# Mutating a minibinder against a Bacillota restriction endonuclease

Target sequence: MNTFNEKSLKNYIDEAIDKLYKNDSHLIRCVNEEDKSKNKYHVSERSIVSRFGIYFEECRLKFFSEYDLDIEYNRDIYDCKRLAGKPVIPDLILHKRGTNENNLLVLEFKTWWNRDQNNDINKIKGLKKEYGYRYGAVILIGKTRNDCKVNWI

Starting binder, a 92-residue minibinder: GEEDSAEVKLKDKDKYLKVDKEKITGEEAYALIIFYKDKKGRPMLRNVGYAYLKDGKLILTKRARKLSEEERKIYIELLKKVLKKDVEIEYE

The predicted pose of the binder on its target:
């Protein structure tokens, strides 16, 4: 009956995060604990999202094969997606290319070293309202795996 | 939870129409959902739109304008069931 819910999606998200920390810890925790002045540059959020997407694609192939997974997808069929007239690009989505009828999931990512005050919550609310994403979450990529959080919007 | 949702199966269409209360705070909102199967029998979800409570009325979002009259009547009954009261409906 209902094969899609937050619990199932969270389990798959957590599995991808587990792999991210198991395989790509240097990407996330490239920090000098003895001299914090050397922590001037971190790997970009985009790199982390890309690695997450590789692991999440494994889940898509098994459980959501009817859906497309895209990172930084900038299309509303023929044009870009917009909220209040401004172009928006979601970090990661599960959808079907070429339509807005099957927008299943939208994820936005924040990292522990870049905690700016952007409007991720309002962005996801807008994408759900205007483009019909059923599930949306802000994923906090913490310094350690235990600091990670999935905040459903 | 189940207390924040209602659904009905449409036997002749092999699909379910469902209302789910949103978990995110701010405004009380309800997702209008269709579950169905594609031509290969794979489960699919369509989020038809939202209903939110504002100034004593339920406001259906623009996406919900695509609902047929029959589908709209079904969602209104599902929303009445979840809210446990009669509701006045408007479109955004």
């Amino acid at each position: 009956m209902n094969t899609f819910n937050e619990k199932s999606l969270k389990n798959y998200i957590d599995e991808a995060i587990d792999k991210l920390y198991k395989n790509d810890s240097h990407l996330i925790r490239c920090v000098n604990e003895e001299d914090k002045s050397k922590n001037k540059y971190h790997v970009s959020e985009r790199s982390i999202v890309s690695r997450f997407g590789i692991y999440f694609e494994e889940c898509r192939l098994k459980f959501f094969s009817e859906y497309d997974l895209d990172i930084e997808y900038n299309r509303d069929i023929y044009d870009c997606k917009r909220l209040a007239g401004k172009p928006v690009i979601p970090d990661l989505i599960l959808h079907k290319r070429g339509t807005n009828e099957n927008n299943l999931l939208v994820l936005e990512f924040k990292t522990w070293w870049n905690r700016d005050q952007n409007n991720d919550i309002n962005k996801i609310k807008g994408l759900k309202k205007e483009y019909g994403y059923r599930y949306g979450a802000v994923i906090l990529i913490g310094k350690t795996r235990n600091d990670c959080k999935v905040n459903w919007i | 939870g189940e207390e924040d949702s209602a659904e009905v199966k449409l036997k002749d269409k092999d699909k379910y129409l469902k209302v789910d209360k949103e978990k995110i705070t701010g405004e009380e909102a309800y997702a209008l959902i269709i579950f169905y199967k594609d031509k290969k029998g794979r489960p699919m979800l369509r989020n038809v739109g939202y209903a939110y409570l504002k100034d004593g009325k339920l406001i259906l979002t623009k996406r919900a304008r695509k609902l047929s009259e029959e589908e709209r009547k079904i969602y209104i009954e599902l929303l009445k069931k979840v809210l446990k009261k009669d509701v006045e409906i408007e479109y955004e």

All structures and binding effects described here are computed, not measured.

## Step 1: P43->Y, N47->I and R63->N

Are P43->Y, N47->I and R63->N together bad news for binding?

Result: Yes, predicted binding falls sharply, and the starting design remains the incumbent. In the binder's fourth strand, P43 packs on target F4, while N47 hydrogen-bonds to the backbone of target G132 and Y133. R63, in the binder's first helix, bonds to the backbone of target N100. The variant has no reliable pose, and no single mutation can be blamed.

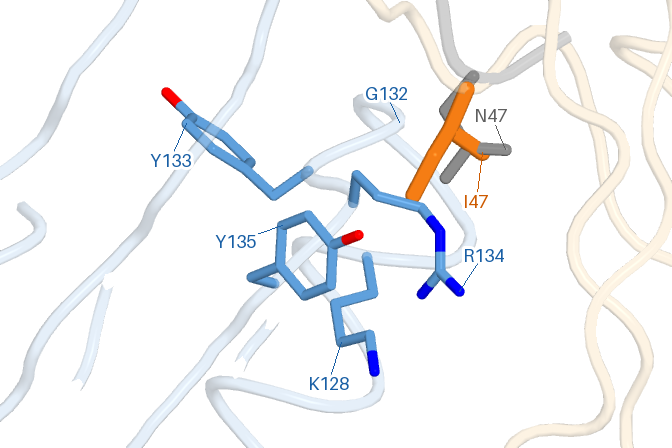
N47->I overlaid on the earlier pose near target G132, Y133 and R134, with the old side chain gray, the new one orange and target residues blue. Throughout, dashed lines are the polar contacts of just the one model drawn; the description keeps to bonds found in a majority of the models.

## Step 2: K18->A, L45->F and R46->Y

Do K18->A, L45->F and R46->Y strengthen the binder's hold?

Result: No, modelled binding gets much weaker. Binder K18, in the second strand, has no steady contact to lose. In the fourth strand, however, L45 nestles against target F4, L104 and R134, and R46 forms a salt bridge with target E101. The variant cannot be placed confidently. Crowding and a lost charge pair are possible causes, but they are not tested separately.

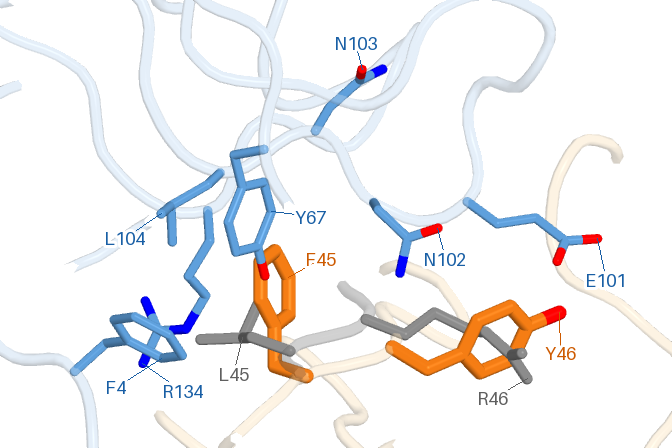
L45->F and R46->Y near target F4, Y67, E101, L104 and R134.

## Step 3: D20->E

Up, down or flat: binding after D20->E?

Result: Up in the prediction, and this variant becomes the incumbent. Both acids form a salt bridge from the binder's second strand to target R134. Glutamate is one carbon longer and may reach the arginine more comfortably, though the contacts alone do not explain the gain.

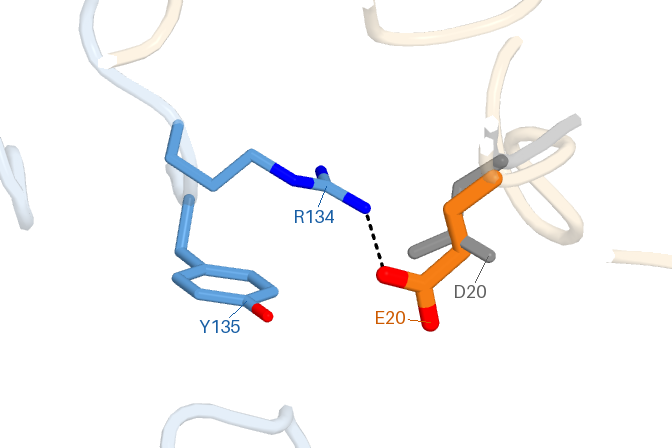
D20->E beside target R134 and Y135.

## Step 4: E3->I

Does E3->I hurt binding?

Result: No, it is predicted to make little difference, and the incumbent stays. Neither side chain contacts the target steadily from this loop near the binder's N-terminus, which probably explains why trading a charge for a hydrocarbon matters so little.

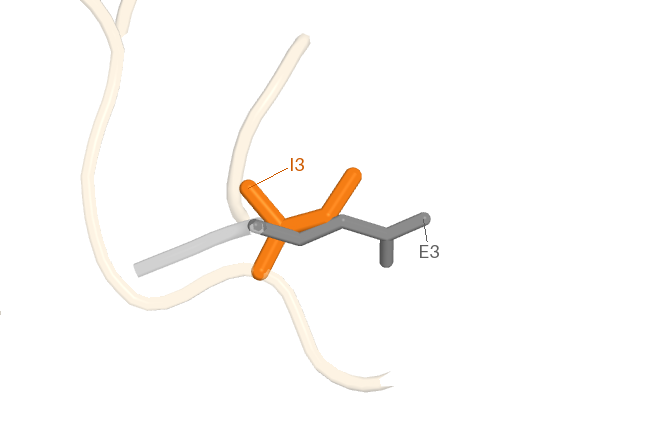
E3->I, with no target residue close enough to draw.

## Step 5: L45->I

Does L45->I tighten the binder's grip?

Result: No, computed binding weakens. Isoleucine keeps the packing on target F4 and R134 and adds L104, a contact L45 lacks in the incumbent. Its backbone still hydrogen-bonds to target Y67, but no longer to N102. Binder I24 and A31 also lose their packing on target I153 and R134, respectively. Branching closer to the backbone may shift how the strand sits.

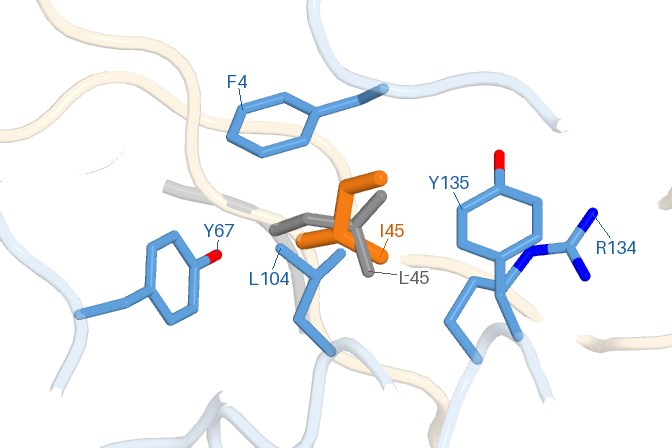
L45->I among target F4, Y67, L104 and R134.

## Step 6: R42->Q

Does binding go up, down or stay flat after R42->Q?

Result: Flat in the model, so the mutation is not kept. Both residues rest against target E66 from the binder's fourth strand. Glutamine removes a positive charge near target K96, and binder K40 and K23 gain salt bridges with target E66 and E6. However, binder D38 now lies near the like-charged E66, so gains and costs may cancel.

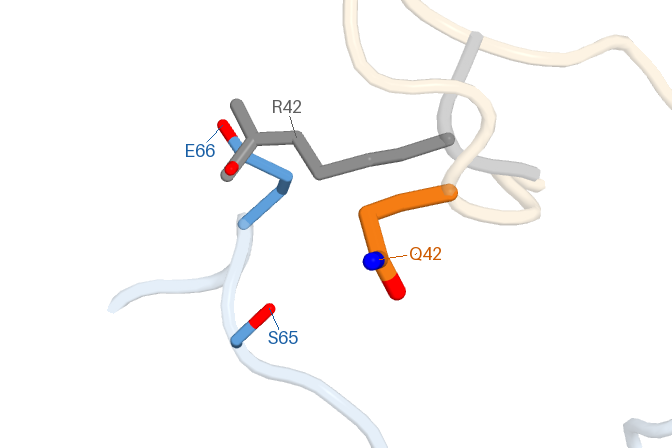
R42->Q beside target S65 and E66.

## Step 7: L45->M, R63->W and E92->I

Is combining L45->M, R63->W and E92->I bad for binding?

Result: Yes, the predicted loss is large. Binder M45 preserves leucine's contacts and adds target L104. W63 lies against target E130, Y131 and G132 but gives up arginine's hydrogen bond to the N100 backbone. At the binder's C-terminus, I92 loses the salt bridge with target K129. Binder P43 also leaves target F4. The missing polar contacts may matter, but this step cannot divide the blame.

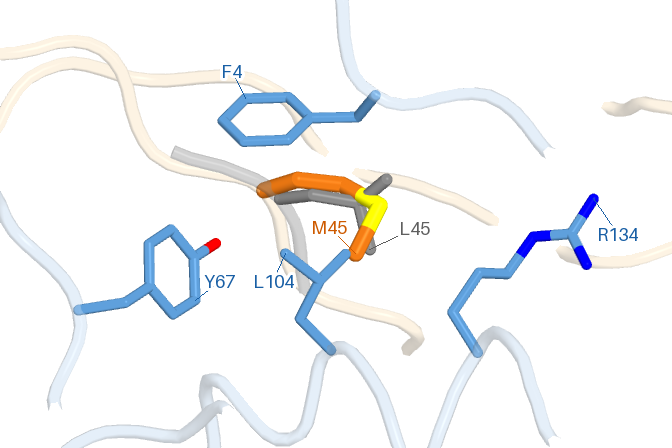
L45->M among target F4, Y67, L104 and R134.

## Step 8: E92->I

Does E92->I alone strengthen binding?

Result: No, predicted binding gets weaker. Binder E92 pairs with target K129 despite sitting near the negative E130, whereas isoleucine makes no lasting contact. The salt bridge seems worth more than the repulsion costs. The drop is smaller than in step 7, suggesting that the other mutations there add to the harm.

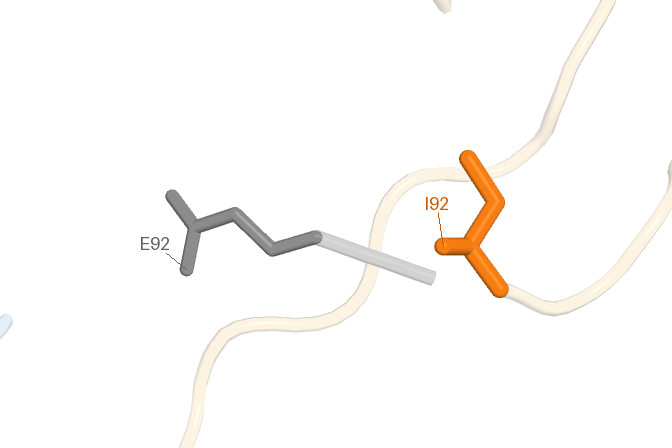
E92->I, with the old binder overlaid on the new pose and no target residue close enough to draw.

## Step 9: Y36->F

Up, down or flat: binding after Y36->F?

Result: Far down, by computation. Y36, in the binder's third strand, hydrogen-bonds to target N102. Phenylalanine lacks the hydroxyl and only grazes that residue. Binder L45 also loses its backbone bond to N102, and P43 its packing on target F4, although F35 gains contact with target N2. The hydroxyl apparently helps hold the neighboring strand in place.

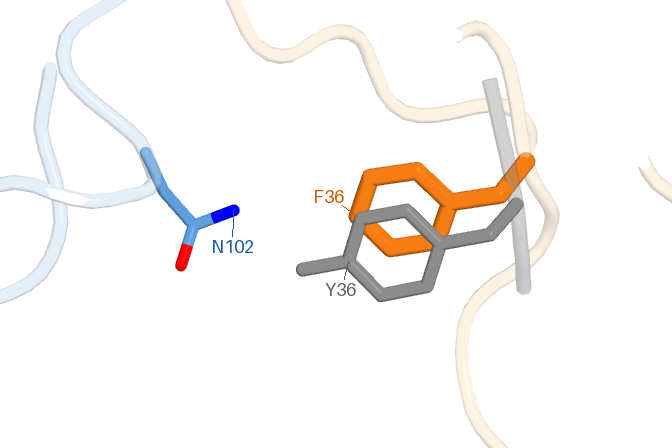
Y36->F beside target N102.

## Step 10: A31->V, R46->D and E92->A

Do A31->V, R46->D and E92->A together harm binding?

Result: Yes, predicted binding drops steeply, and no dependable pose emerges. Valine adds bulk where A31, in the binder's third strand, touches target R134. Aspartate reverses the charge that pairs with target E101, and alanine cannot form a salt bridge with target K129. Any of these could contribute.

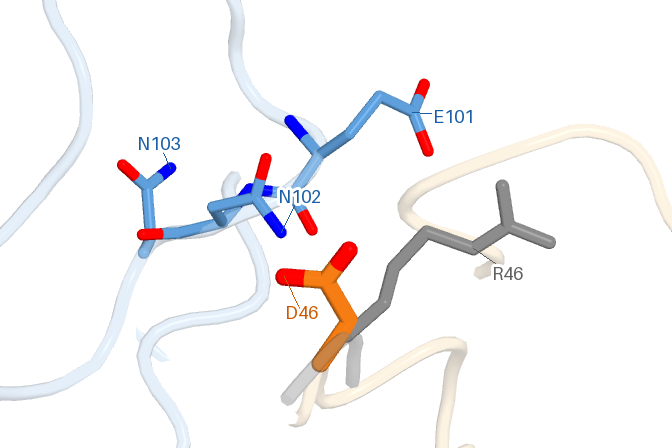
R46->D overlaid on the earlier pose near target E101, N102 and N103.

## Step 11: N47->D

Does N47->D strengthen the hold on the target?

Result: No, modelled binding is far weaker. In the incumbent, binder N47 fits against target G132 and R134, while the variant finds no convincing pose. Aspartate is nearly the same shape but is charged and cannot donate a side-chain hydrogen bond. That may suit the target's backbone oxygens poorly, even with an arginine nearby.

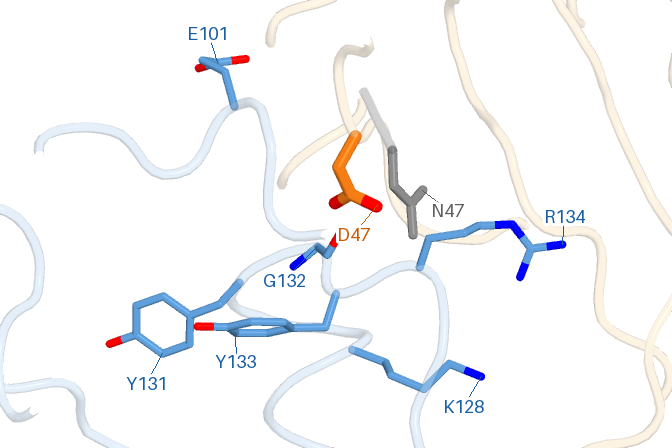
N47->D overlaid on the earlier pose near target E101, G132, Y133 and R134.

## Step 12: R42->W

Is binding up, down or flat with R42->W?

Result: Down, according to the prediction. Tryptophan still leans on target E66, but binder F35 and I24 lose contact with target F4 and I153, respectively. Glutamine also removes the charge and also leaves binder D38 near E66, yet is tolerated, so the bulky ring is the likelier problem.

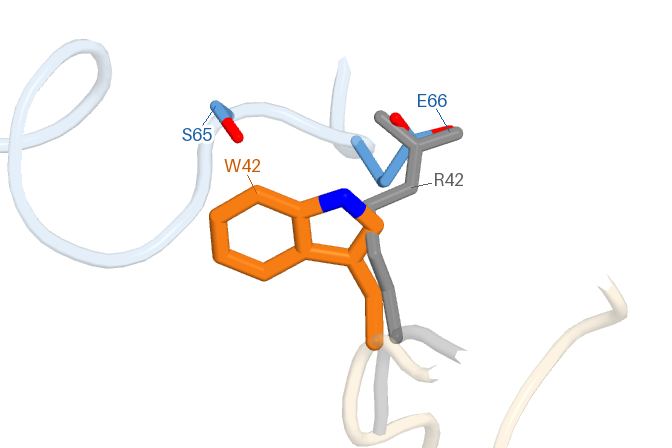
R42->W beside target S65 and E66.

## Step 13: I24->M

Is I24->M bad news for binding?

Result: No, the prediction is neither better nor worse, and the incumbent stands. I24, in the binder's second strand, packs against target E6, W152 and I153. Methionine merely brushes target K125, K128 and K129. The isoleucine's packing therefore appears dispensable.

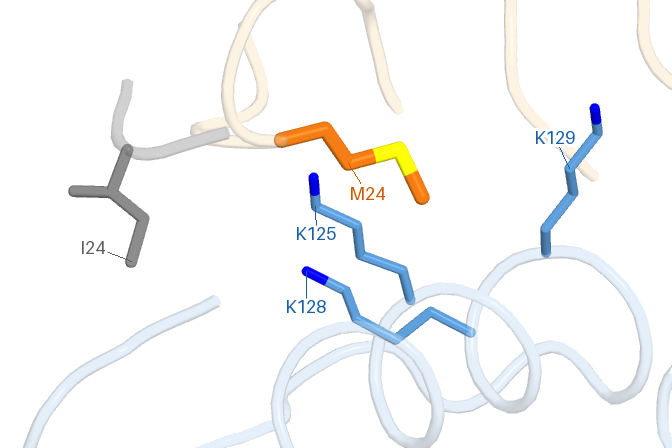
I24->M near target K125, K128 and K129, with the old binder overlaid on the new pose.

## Step 14: E20->W

Does E20->W make the binder hold on more firmly?

Result: No, computed binding weakens greatly, leaving no trustworthy pose. Tryptophan cannot reproduce binder E20's salt bridge with target R134. Aromatic rings can stack on arginine, but this one may be too large for the site.

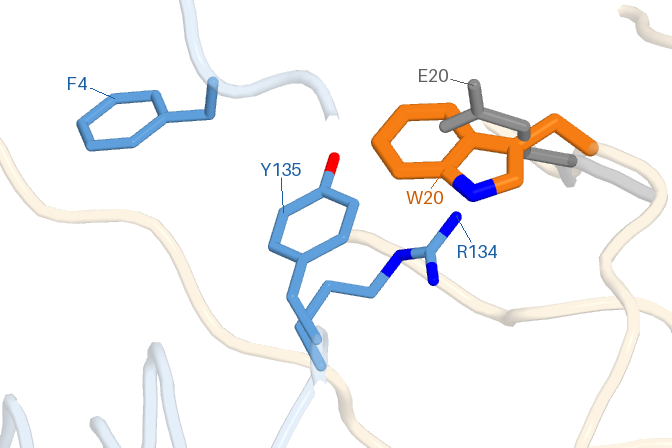
E20->W overlaid on the earlier pose near target F4, R134 and Y135.

## Step 15: E92->F

Up, down or flat: binding after E92->F?

Result: Down in the model. Like isoleucine, phenylalanine gives up the salt bridge with target K129 and finds no steady replacement. Binder R63 also loses its packing on target G132. Both hydrophobic substitutions point to the value of an acid at this end of the binder.

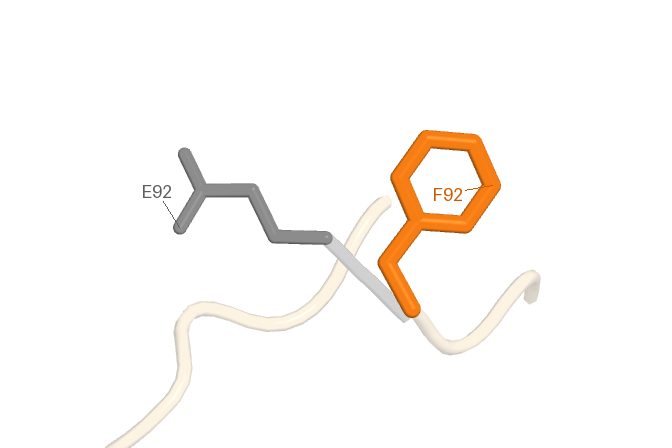
E92->F, with the old binder overlaid on the new pose and no target residue close enough to draw.

## Step 16: D38->N

Does D38->N work against binding?

Result: No, predicted binding improves, and the variant becomes the incumbent, carrying E20 and N38. D38, in the binder's third strand, makes only glancing contact with target E66, another acid. Asparagine hydrogen-bonds to it, and binder K40 and R42 both gain salt bridges with it. Removing the negative charge probably lets this part of the binder settle against E66.

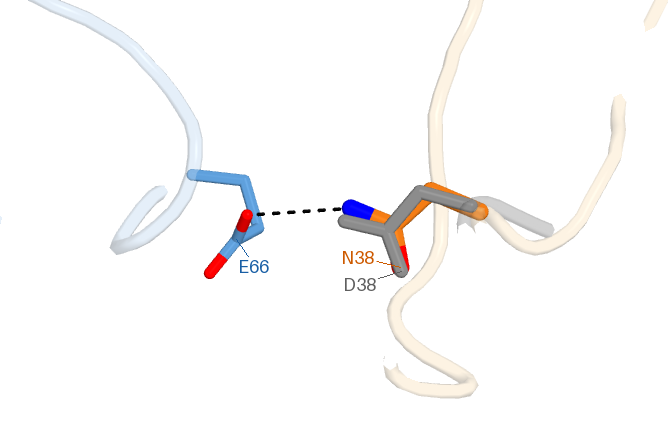
D38->N beside target E66.

## Step 17: E20->K

Does E20->K strengthen binding?

Result: No, binding is predicted to weaken. Lysine puts a positive charge by target R134 and hardly contacts it, while binder E22 loses its salt bridge with target K128. The loss is milder than with tryptophan, perhaps because a flexible lysine can swing aside.

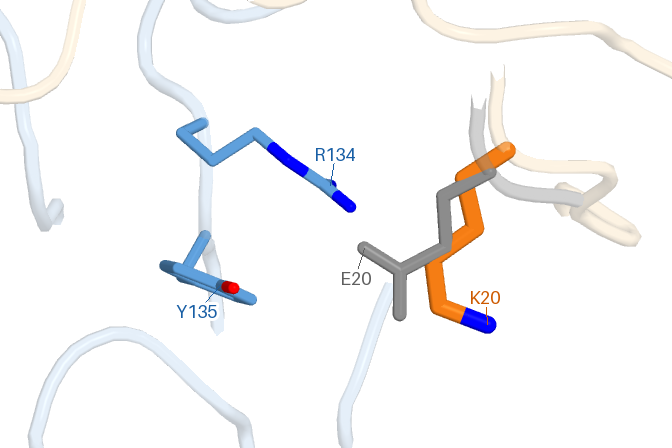
E20->K beside target R134 and Y135.

## Step 18: K18->L, Y52->F and R63->Q

Up, down or flat: binding after K18->L, Y52->F and R63->Q?

Result: Up in the prediction, making this the incumbent. Binder L18 packs on target N2, where lysine has no steady partner. F52, in the fourth strand, rests on target K129, which tyrosine only skims. Q63 loses the bond to target N100 and just brushes K129 through G132.

Binder E20 and T25 gain hydrogen bonds to target N2 and K125, respectively, while binder R46 and K66 lose their salt bridges with target E101. The new contacts may outweigh the losses, but no mutation can be credited individually.

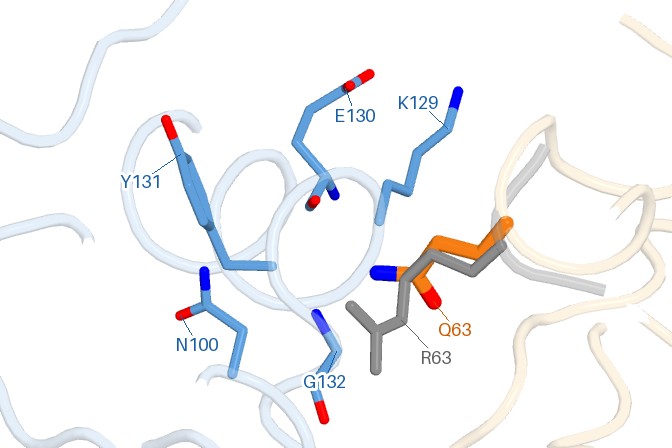
R63->Q near target N100, K129, E130, Y131 and G132.

## The final design

The best design carries K18->L, D20->E, D38->N, Y52->F and R63->Q. It has a confidently modelled interface and is predicted to bind far better than the starting design.

Final sequence: GEEDSAEVKLKDKDKYLLVEKEKITGEEAYALIIFYKNKKGRPMLRNVGYAFLKDGKLILTKQARKLSEEERKIYIELLKKVLKKDVEIEYE

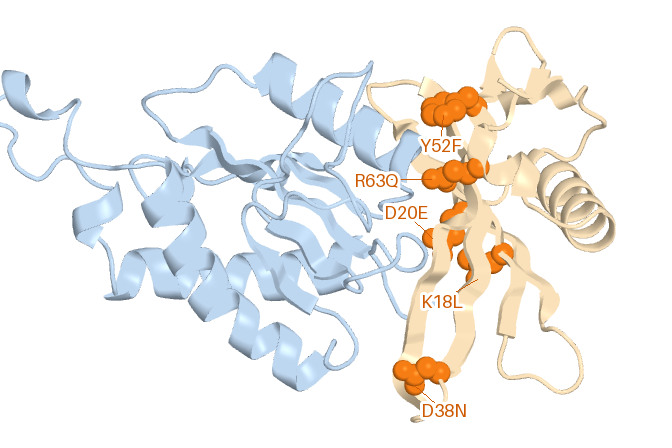
The final complex, with the target pale blue, the binder pale orange and side chains that differ from the start as orange spheres.

## What this target wants from a binder

The predictions favor a closely fitted core on the binder's third and fourth strands. Y36 supplies a hydroxyl for target N102. L45 packs on target F4, L104 and R134 while its backbone bonds to Y67 and N102. N47 provides a neutral amide against target G132 and R134.

Around that core, the predictions favor acids facing the target's positive residues: glutamate at binder position 20 for R134, and at 92 for K129. Target E66 prefers a neutral hydrogen-bond donor to an acid at binder position 38. L18, F52 and Q63 are supported only as a group. Binder positions 3 and 24 tolerate the substitutions tried, and 42 accepts glutamine.

The predictions argue against removing the binder's Y36 hydroxyl, placing an acid at 47, or putting isoleucine at 45. They also disfavor tryptophan at 20 or 42, a positive charge at 20, and hydrophobic replacements at 92.